Side chains at the interface of a YgfB minibinder

The target was YgfB, a UPF0149 family protein from Salmonella enteritidis PT4. The site was a mostly helical surface where many acidic side chains lay alongside a hydrophobic patch.

Target sequence: MSIQNEMPGYNEMNRFLNQQGAGLTPAEMHGLISGMICGGNNDSSWQPLLHDLTNEGLAFGHELAQALRKMHAATSDALEDDGFLFQLYLPEGDDVSVFDRADALAGWVNHFLLGLGVTQPKLDKVTGETGEAIDDLRNIAQLGYDESEDQEELEMSLEEIIEYVRVAALLCHDTFTRQQPTAPEVRKPTLH

Starting minibinder, 92 residues: SPQFEEYKRRFERNARRVEAGSDDEESRRVVRGLRRLIRKIERVDESDNAQLSEIEDFIDEILDVIGNPSLIALVYLLRAFAILLRAVKRRQ

Predicted structure:
């Protein structure tokens, strides 16, 4: 049975987060977890790191903690096999406006960058194709949308931007996890 | 690959939307330029760093000056296509 089939839906996850008083949306939480995984975190340290970043170092209650472990496992599994199954966790449904989705995307991207930053201490020095993708993600997180714009046009444009964010995350994952040695990880000297 | 054929289709769909709805010759000119770029990206040898750098510089210049969401979406589709094409070529 796929772990993704056991993960709560977006609204239920949002309810768990609100009950805890965590102050993050499900999109923001998935972004942060994805960023840590794509940045190279590969052990159980994601949990205390997540607590430090989002809950003042305190563990979450049982229901939220279990839901987040399922989210982490599903995300890690989806990023294997070239990441074909990896999808951004964003609000959907007839009651969700394109502006709600755009806000959720910005939150996702901002927290993805946070997760990368805490796992990659020289993120600002990354160059090449991956560095350009990180710059794009920063720009995407700051895009503004005018409510006077044609909503159908904005919906189609937003879906393509979401797909780019997915691809950029996969590129980051490939870049930062391909270079890791087997555990335990040690810092390698820089070749001159 | 099936993925980059999907991106070409999505790009063309969005390009036609911009052309059909545009009151603005500059937007239509940008779309024509982006169509030429997608053809260049398909043909580029991944080892030709100068040509790849020129394509990326042009995309960055466009992103710095446009605010139109449909043009922004087209540019990011083009970058996704380039990333995936290079990934496929590296595996071969």
């Amino acid at each position: 049975m796929s772990i993704q089939n056991e993960m709560p839906g977006y609204n239920e996850m949002n309810r768990f987060l609100n009950q805890q008083g965590a102050g993050l949306t499900p999109a923001e939480m998935h972004g942060l977890i994805s960023g840590m995984i794509c940045g190279g975190n590969n052990d159980s340290s994601w949990q205390p790191l997540l607590h430090d970043l989002t809950n003042e170092g305190l563990a979450f209650g049982h229901e939220l903690a279990q839901a987040l472990r399922k989210m982490h496992a599903a995300t890690s599994d989806a990023l294997e096999d070239d990441g074909f199954l990896f999808q951004l966790y964003l609000p959907e449904g007839d009651d969700v406006s394109v502006f709600d989705r755009a806000d959720a995307l910005a939150g996702w991207v901002n927290h993805f960058l946070l997760g990368l930053g805490v796992t990659q201490p020289k993120l600002d020095k990354v160059t090449g194709e991956t560095g350009e993708a990180i710059d794009d993600l920063r720009n995407i997180a700051q895009l503004g949308y005018d409510e006077s714009e044609d909503q159908e046009e904005l919906e189609m444009s937003l879906e393509e931007i979401i797909e780019y964010v997915r691809v950029a995350a996969l590129l980051c994952h490939d870049t930062f996890t391909r270079q890791q040695p087997t555990a335990p990880e040690v810092r390698k000297p820089t070749l001159h | 690959s099936p993925q980059f054929e999907e991106y070409k289709r999505r790009f063309e769909r969005n390009a036609r939307r911009v052309e059909a709805g545009s009151d603005d010759e500059e937007s239509r000119r940008v779309v024509r330029g982006l169509r030429r770029l997608i053809r260049k990206i398909e043909r580029v040898d991944e080892s030709d760093n100068a040509q790849l750098s020129e394509i990326e510089d042009f995309i960055d210049e466009i992103l710095d000056v446009i605010g139109n969401p449909s043009l922004i979406a087209l540019v990011y589709l083009l970058r996704a296509f380039a990333i995936l094409l290079r990934a496929v070529k590296r595996r071969q």

All structures and outcomes here were computed rather than measured, with binding changes reflecting how a prediction model rated each interface. Each variant was built on, and compared with, the best design so far, called the template.

The first variant combined Y76L and R79H in the binder's fourth helix. Y76 had rested against the target's D136, I140 and Y164, while R79 formed salt bridges to target E132 and D136 and touched Y164. The variant ranked lower. The model could not place it with confidence, so the reason was uncertain, though leucine may have covered this surface less well than an aromatic ring.

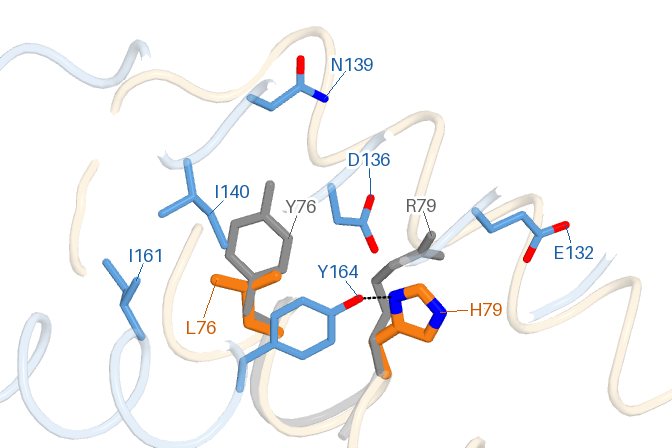
Y76L and R79H near target E132, D136, I140 and Y164, with old side chains gray, new ones orange and target residues blue. In every panel, a dashed line is a polar contact in that particular model; the discussion ignores those that don't recur across predictions.

N14Y replaced a first-helix residue touching target E160, and E56Y replaced a third-helix acid lying near another acid, target E132. Predicted affinity decreased. Y14 reached the target's M156 and S157, and Y56 its E129 and E132, but binder R13 and R90 lost salt bridges. Those losses may have outweighed the new contacts.

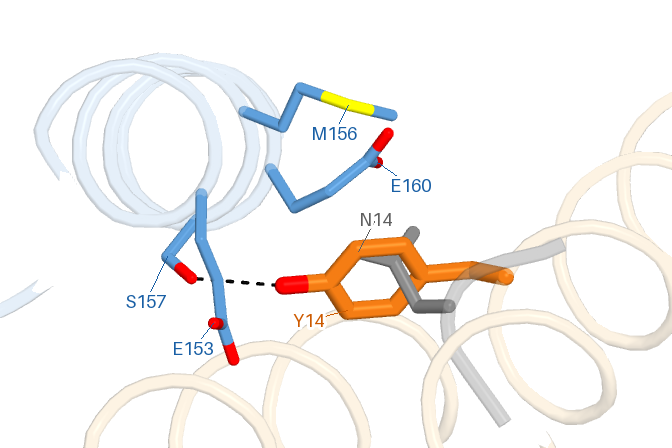
N14Y beside target E153, M156, S157 and E160.

Next came Q3M, at a glutamine lying against target F84, and Y76N, at the tyrosine covering target D136, I140 and Y164. This variant was far less likely to bind, by the model. It had no reliable placement. A small polar asparagine was plausibly a poor substitute for the ring, although Q3M could also have contributed.

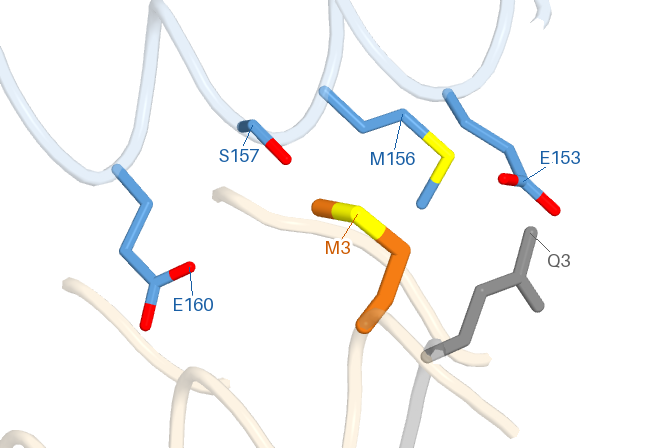
Q3M near target E153, M156, S157 and E160, with the old binder overlaid on the new pose.

R79K shortened the side chain bridging target E132 and D136, while A87L enlarged a fourth-helix residue with no steady partner. The pair was predicted to boost binding and entered the template. K79 kept the D136 salt bridge and the contact with target Y164, and L87 settled against target F84, L170, L171 and D174. Covering that largely hydrophobic patch was a likely benefit, though neither replacement was tested alone.

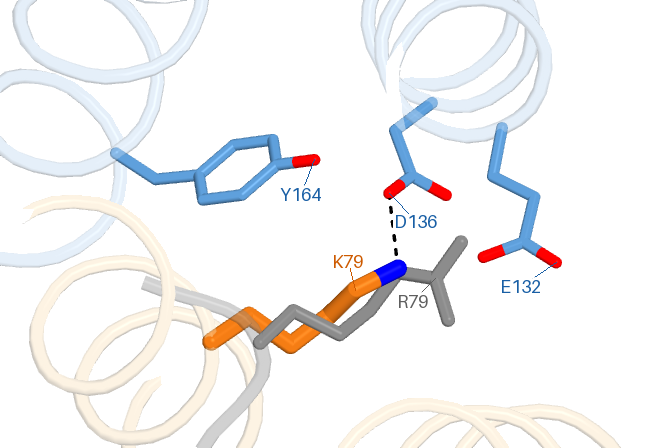
R79K with target E132, D136 and Y164.

F58V, S70K and A73G came together. F58, in the third helix, had no lasting target contact, loop residue S70 hydrogen-bonded to target E153, and A73 in the fourth helix touched target S157. The variant ranked higher and became the template. V58 stayed off the interface, K70 leaned against E153, and G73 only grazed target S157 and E160. A positive charge may have suited the acidic surroundings, but the contacts offered no clear explanation.

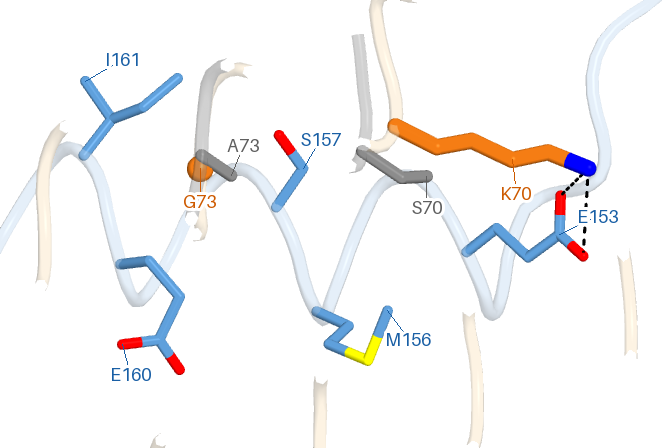
S70K and A73G facing target E153, S157 and E160.

In the first helix, K8A changed a residue without a steady target partner, and R17H changed one resting on target M156. Predicted affinity increased greatly, and both were carried forward. H17 still touched M156, and A8 made no regular contact. Elsewhere, binder Q3 engaged target F84 and R166, and binder E56 and D57 no longer sat close to target acids. These indirect shifts may have helped, but the replaced residues' own contacts did not explain the gain.

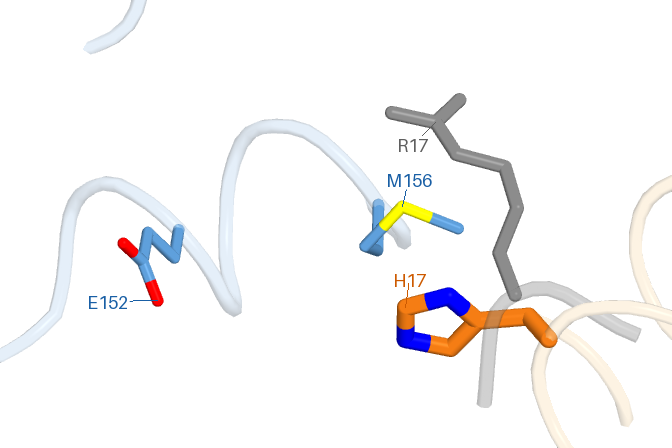
R17H next to target E152 and M156.

H17W enlarged the residue on target M156, and K79M removed the charge paired with target D136. The ranking was about the same, so the template stayed. W17 kept the M156 contact, and M79 lay against target Y164 without a salt bridge. That bridge seemed dispensable here, although a new one between binder R91 and target D174 may have compensated.

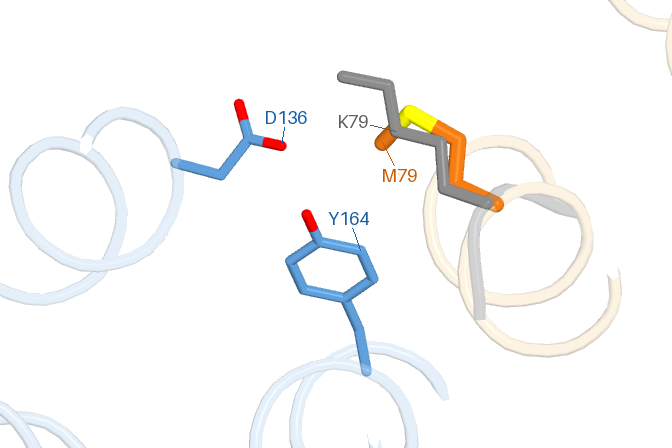
K79M alongside target D136 and Y164.

H17R restored arginine beside target M156, while I83L altered a fourth-helix residue nestled against target Y164, V167 and L171. Predicted affinity hardly changed, and neither was kept. R17 touched M156, and L83 met target Y164, A168 and L171, suggesting that either branched hydrophobic side chain could fit. The result also cautioned against crediting histidine alone for the earlier gain.

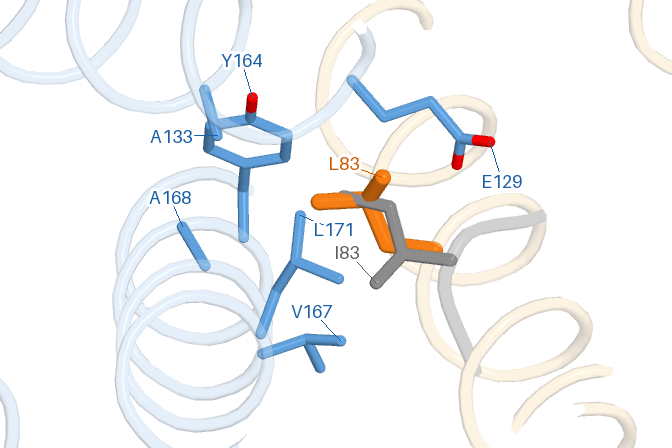
I83L among target Y164, V167, A168 and L171.

G73F and A80L enlarged two small residues in the fourth helix. G73 had skimmed target S157, E160 and I161, and A80 had sat against target E163, Y164 and V167. The variant ranked far lower. F73 reached target Y145, S157 and I161, and L80 kept alanine's partners, but the binder shifted and its Q3 and Y7 lost hydrogen bonds. The combined bulk probably kept it from seating as before.

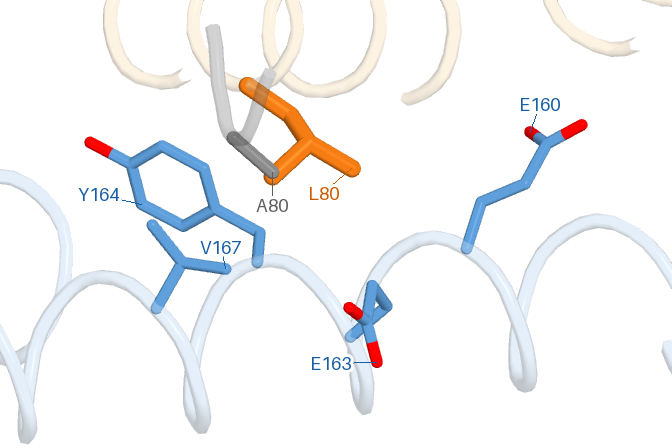
A80L opposite target E163, Y164 and V167.

Y7R replaced a first-helix tyrosine hydrogen-bonded to target E163, and R90E reversed a fourth-helix charge paired with target D174. Together they were predicted to diminish binding. R7 formed a salt bridge to E163 but also approached the target's positive R166, while E90 faced the negative D174. Repulsion at either position could have accounted for the decline.

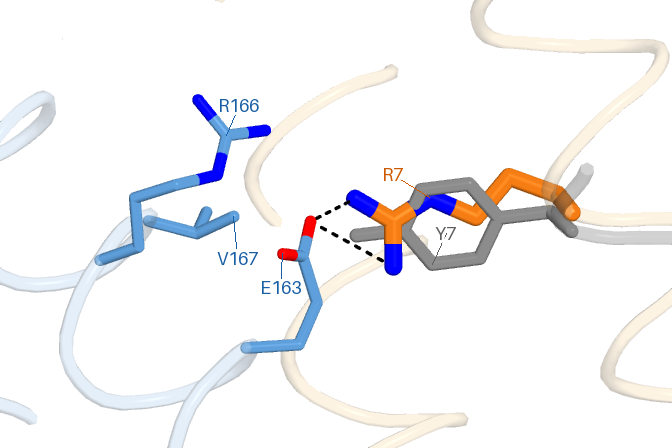
Y7R near target E163, R166 and V167.

Toward the binder's C-terminus, R86T changed a residue salt-bridged to target E129, and R91K changed one hydrogen-bonded to the backbone of target D82. By the model, this variant was about as likely to bind as the template, which was retained. T86 hydrogen-bonded to E129, and K91 preserved the D82 contacts. Keeping a polar interaction at each spot appeared to be enough.

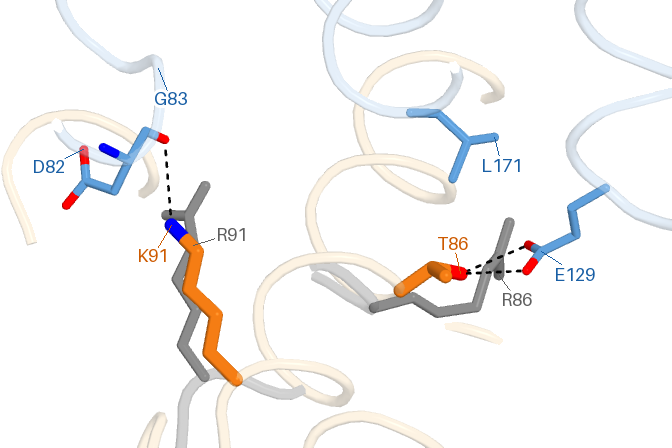
R91K and R86T with target D82, G83, E129 and L171.

A80K and I83W altered neighboring turns of the fourth helix, where both old residues touched target Y164 and V167. Predicted affinity decreased sharply. Both new side chains still met those partners, and W83 also reached target A133, but the binder moved and its Q3 and Y7 lost contacts. A charge against hydrophobic surface, an oversized ring, or both may have displaced it.

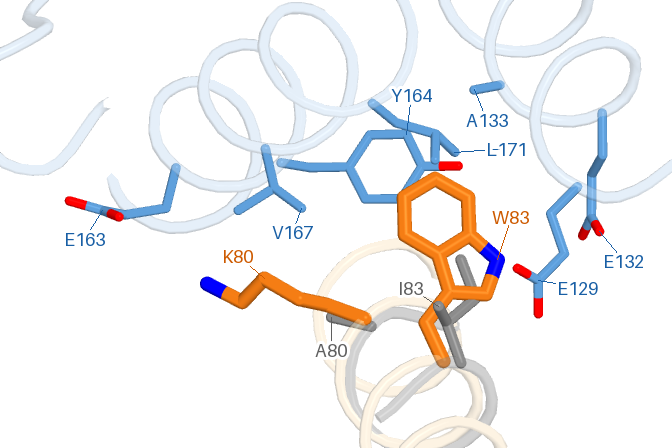
I83W and A80K near target A133, Y164, V167 and L171, with the old binder overlaid on the new pose.

Q3D replaced the glutamine contacting target F84 and R166, and I83H replaced the isoleucine on target Y164, V167 and L171. By the model, the result was much less likely to bind. D3 found no steady partner, while H83 hydrogen-bonded to target E129 and Y164 but no longer touched V167. The new polar bonds apparently did not make up for poorer hydrophobic packing and the lost glutamine contacts.

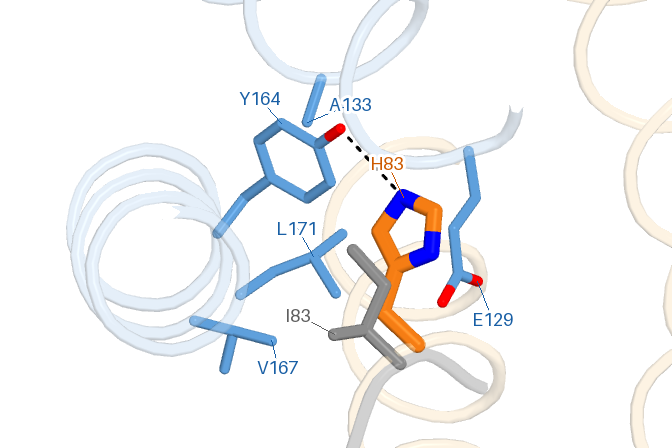
I83H among target E129, Y164, V167 and L171.

Another variant carried A80M, facing target E163, Y164 and V167, and L87M, where leucine touched target L170, L171 and D174. It ranked about level with the template and was not adopted. M80 kept alanine's partners, while M87 retained only L170. Position 80 could evidently hold a longer, flexible, uncharged side chain, so size there was unlikely to be the whole reason for the earlier declines.

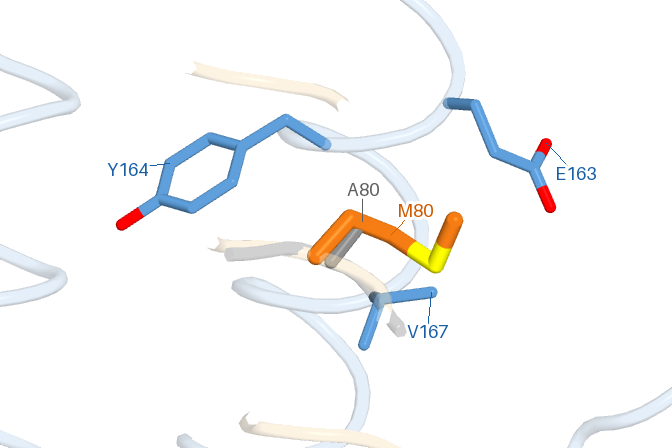
A80M against target E163, Y164 and V167.

R36I in the second helix and D48N in a loop changed residues without regular target contacts, while Y76F removed the hydroxyl from the ring on target D136, I140, I161 and Y164. Predicted affinity was essentially unchanged, and the template stood. F76 kept all those partners. Alongside the leucine and asparagine variants, this suggested that the ring mattered more than its hydroxyl.

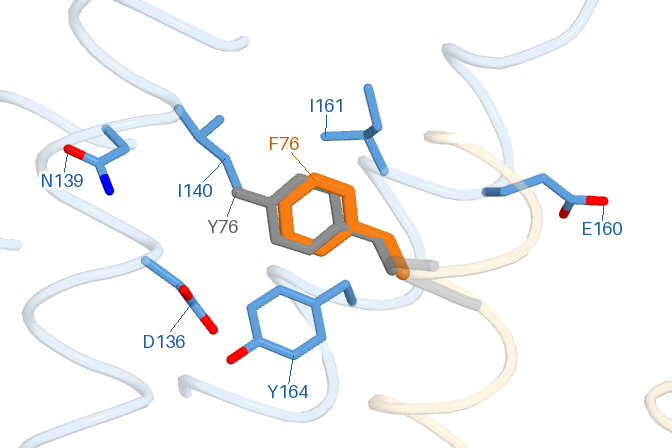
Y76F beside target D136, I140, I161 and Y164.

R10Y and N14K changed two first-helix partners of target E160. R10 had formed a salt bridge with it and a hydrogen bond to the backbone of target E159, and N14 had hydrogen-bonded to E160. The ranking barely moved, and neither was carried forward. Y10 made no lasting contact, but K14 bridged to E160 and touched target M156, perhaps taking over the arginine's role.

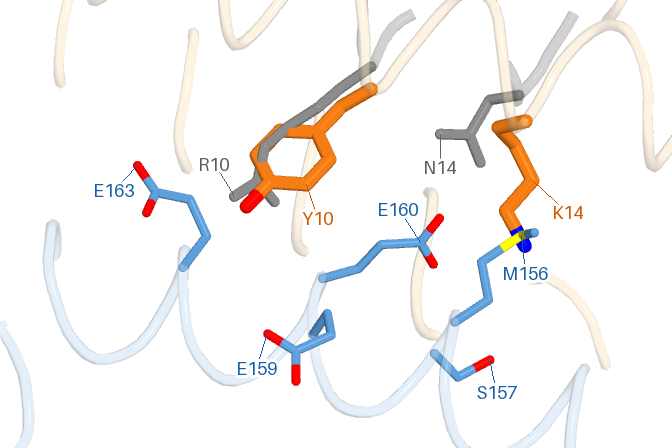
N14K and R10Y near target M156, E159 and E160.

R13K and I55L, in the first and third helices, replaced residues lacking steady target partners, and A80G removed the methyl group facing target E163, Y164 and V167. Predicted binding stayed much the same, leaving the template in place. K13 brushed target M156, L55 remained off the interface, and G80 made only faint contact with Y164 and V167. The methyl seemed to contribute little, though a new salt bridge from binder K70 to target E153 may have offset its loss.

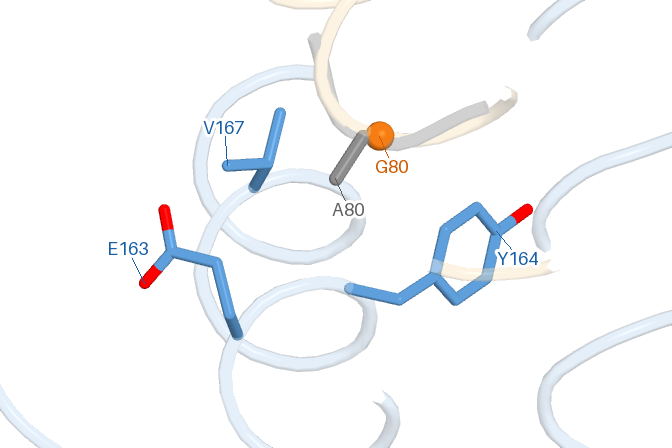
A80G facing target E163, Y164 and V167.

The best design overall carried K8A, R17H, F58V, S70K, A73G, R79K and A87L. It ranked far higher than the start, and its interface was predicted with confidence.

Final sequence: SPQFEEYARRFERNARHVEAGSDDEESRRVVRGLRRLIRKIERVDESDNAQLSEIEDVIDEILDVIGNPKLIGLVYLLKAFAILLRLVKRRQ

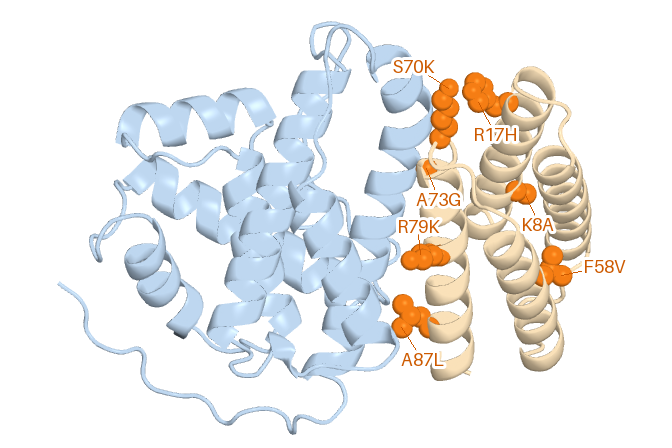
The whole final complex, with the target pale blue, the binder pale orange and side chains that differ from the start as orange spheres.

The predictions favored a binder whose fourth helix laid nonpolar side chains along YgfB's hydrophobic patch. Because replacements came in groups, the preferences at single positions remained inferences. They pointed to an aromatic ring at binder position 76 against target I140, I161 and Y164, isoleucine or leucine at 83 against target Y164 and L171, and leucine or methionine at 87 by target L170. Binder position 73 was small in the best designs, while 80 accepted glycine, alanine or methionine.

Around that core, the model favored polar or positive partners for the target's acids: binder 7 for target E163, 10 or 14 for E160, 86 for E129 and 90 for D174. Binder Q3 met target F84 and R166, and binder 79 took lysine or methionine against target Y164. Several salt bridges could be traded away at little predicted cost. The changes to avoid were those seen in lower-ranked variants: losing the ring at 76, adding bulk at 73 and 80 together, paired tyrosines at 14 and 56, lysine at 80, tryptophan or histidine at 83, aspartate at 3, and new like-charge pairings at 7 and 90.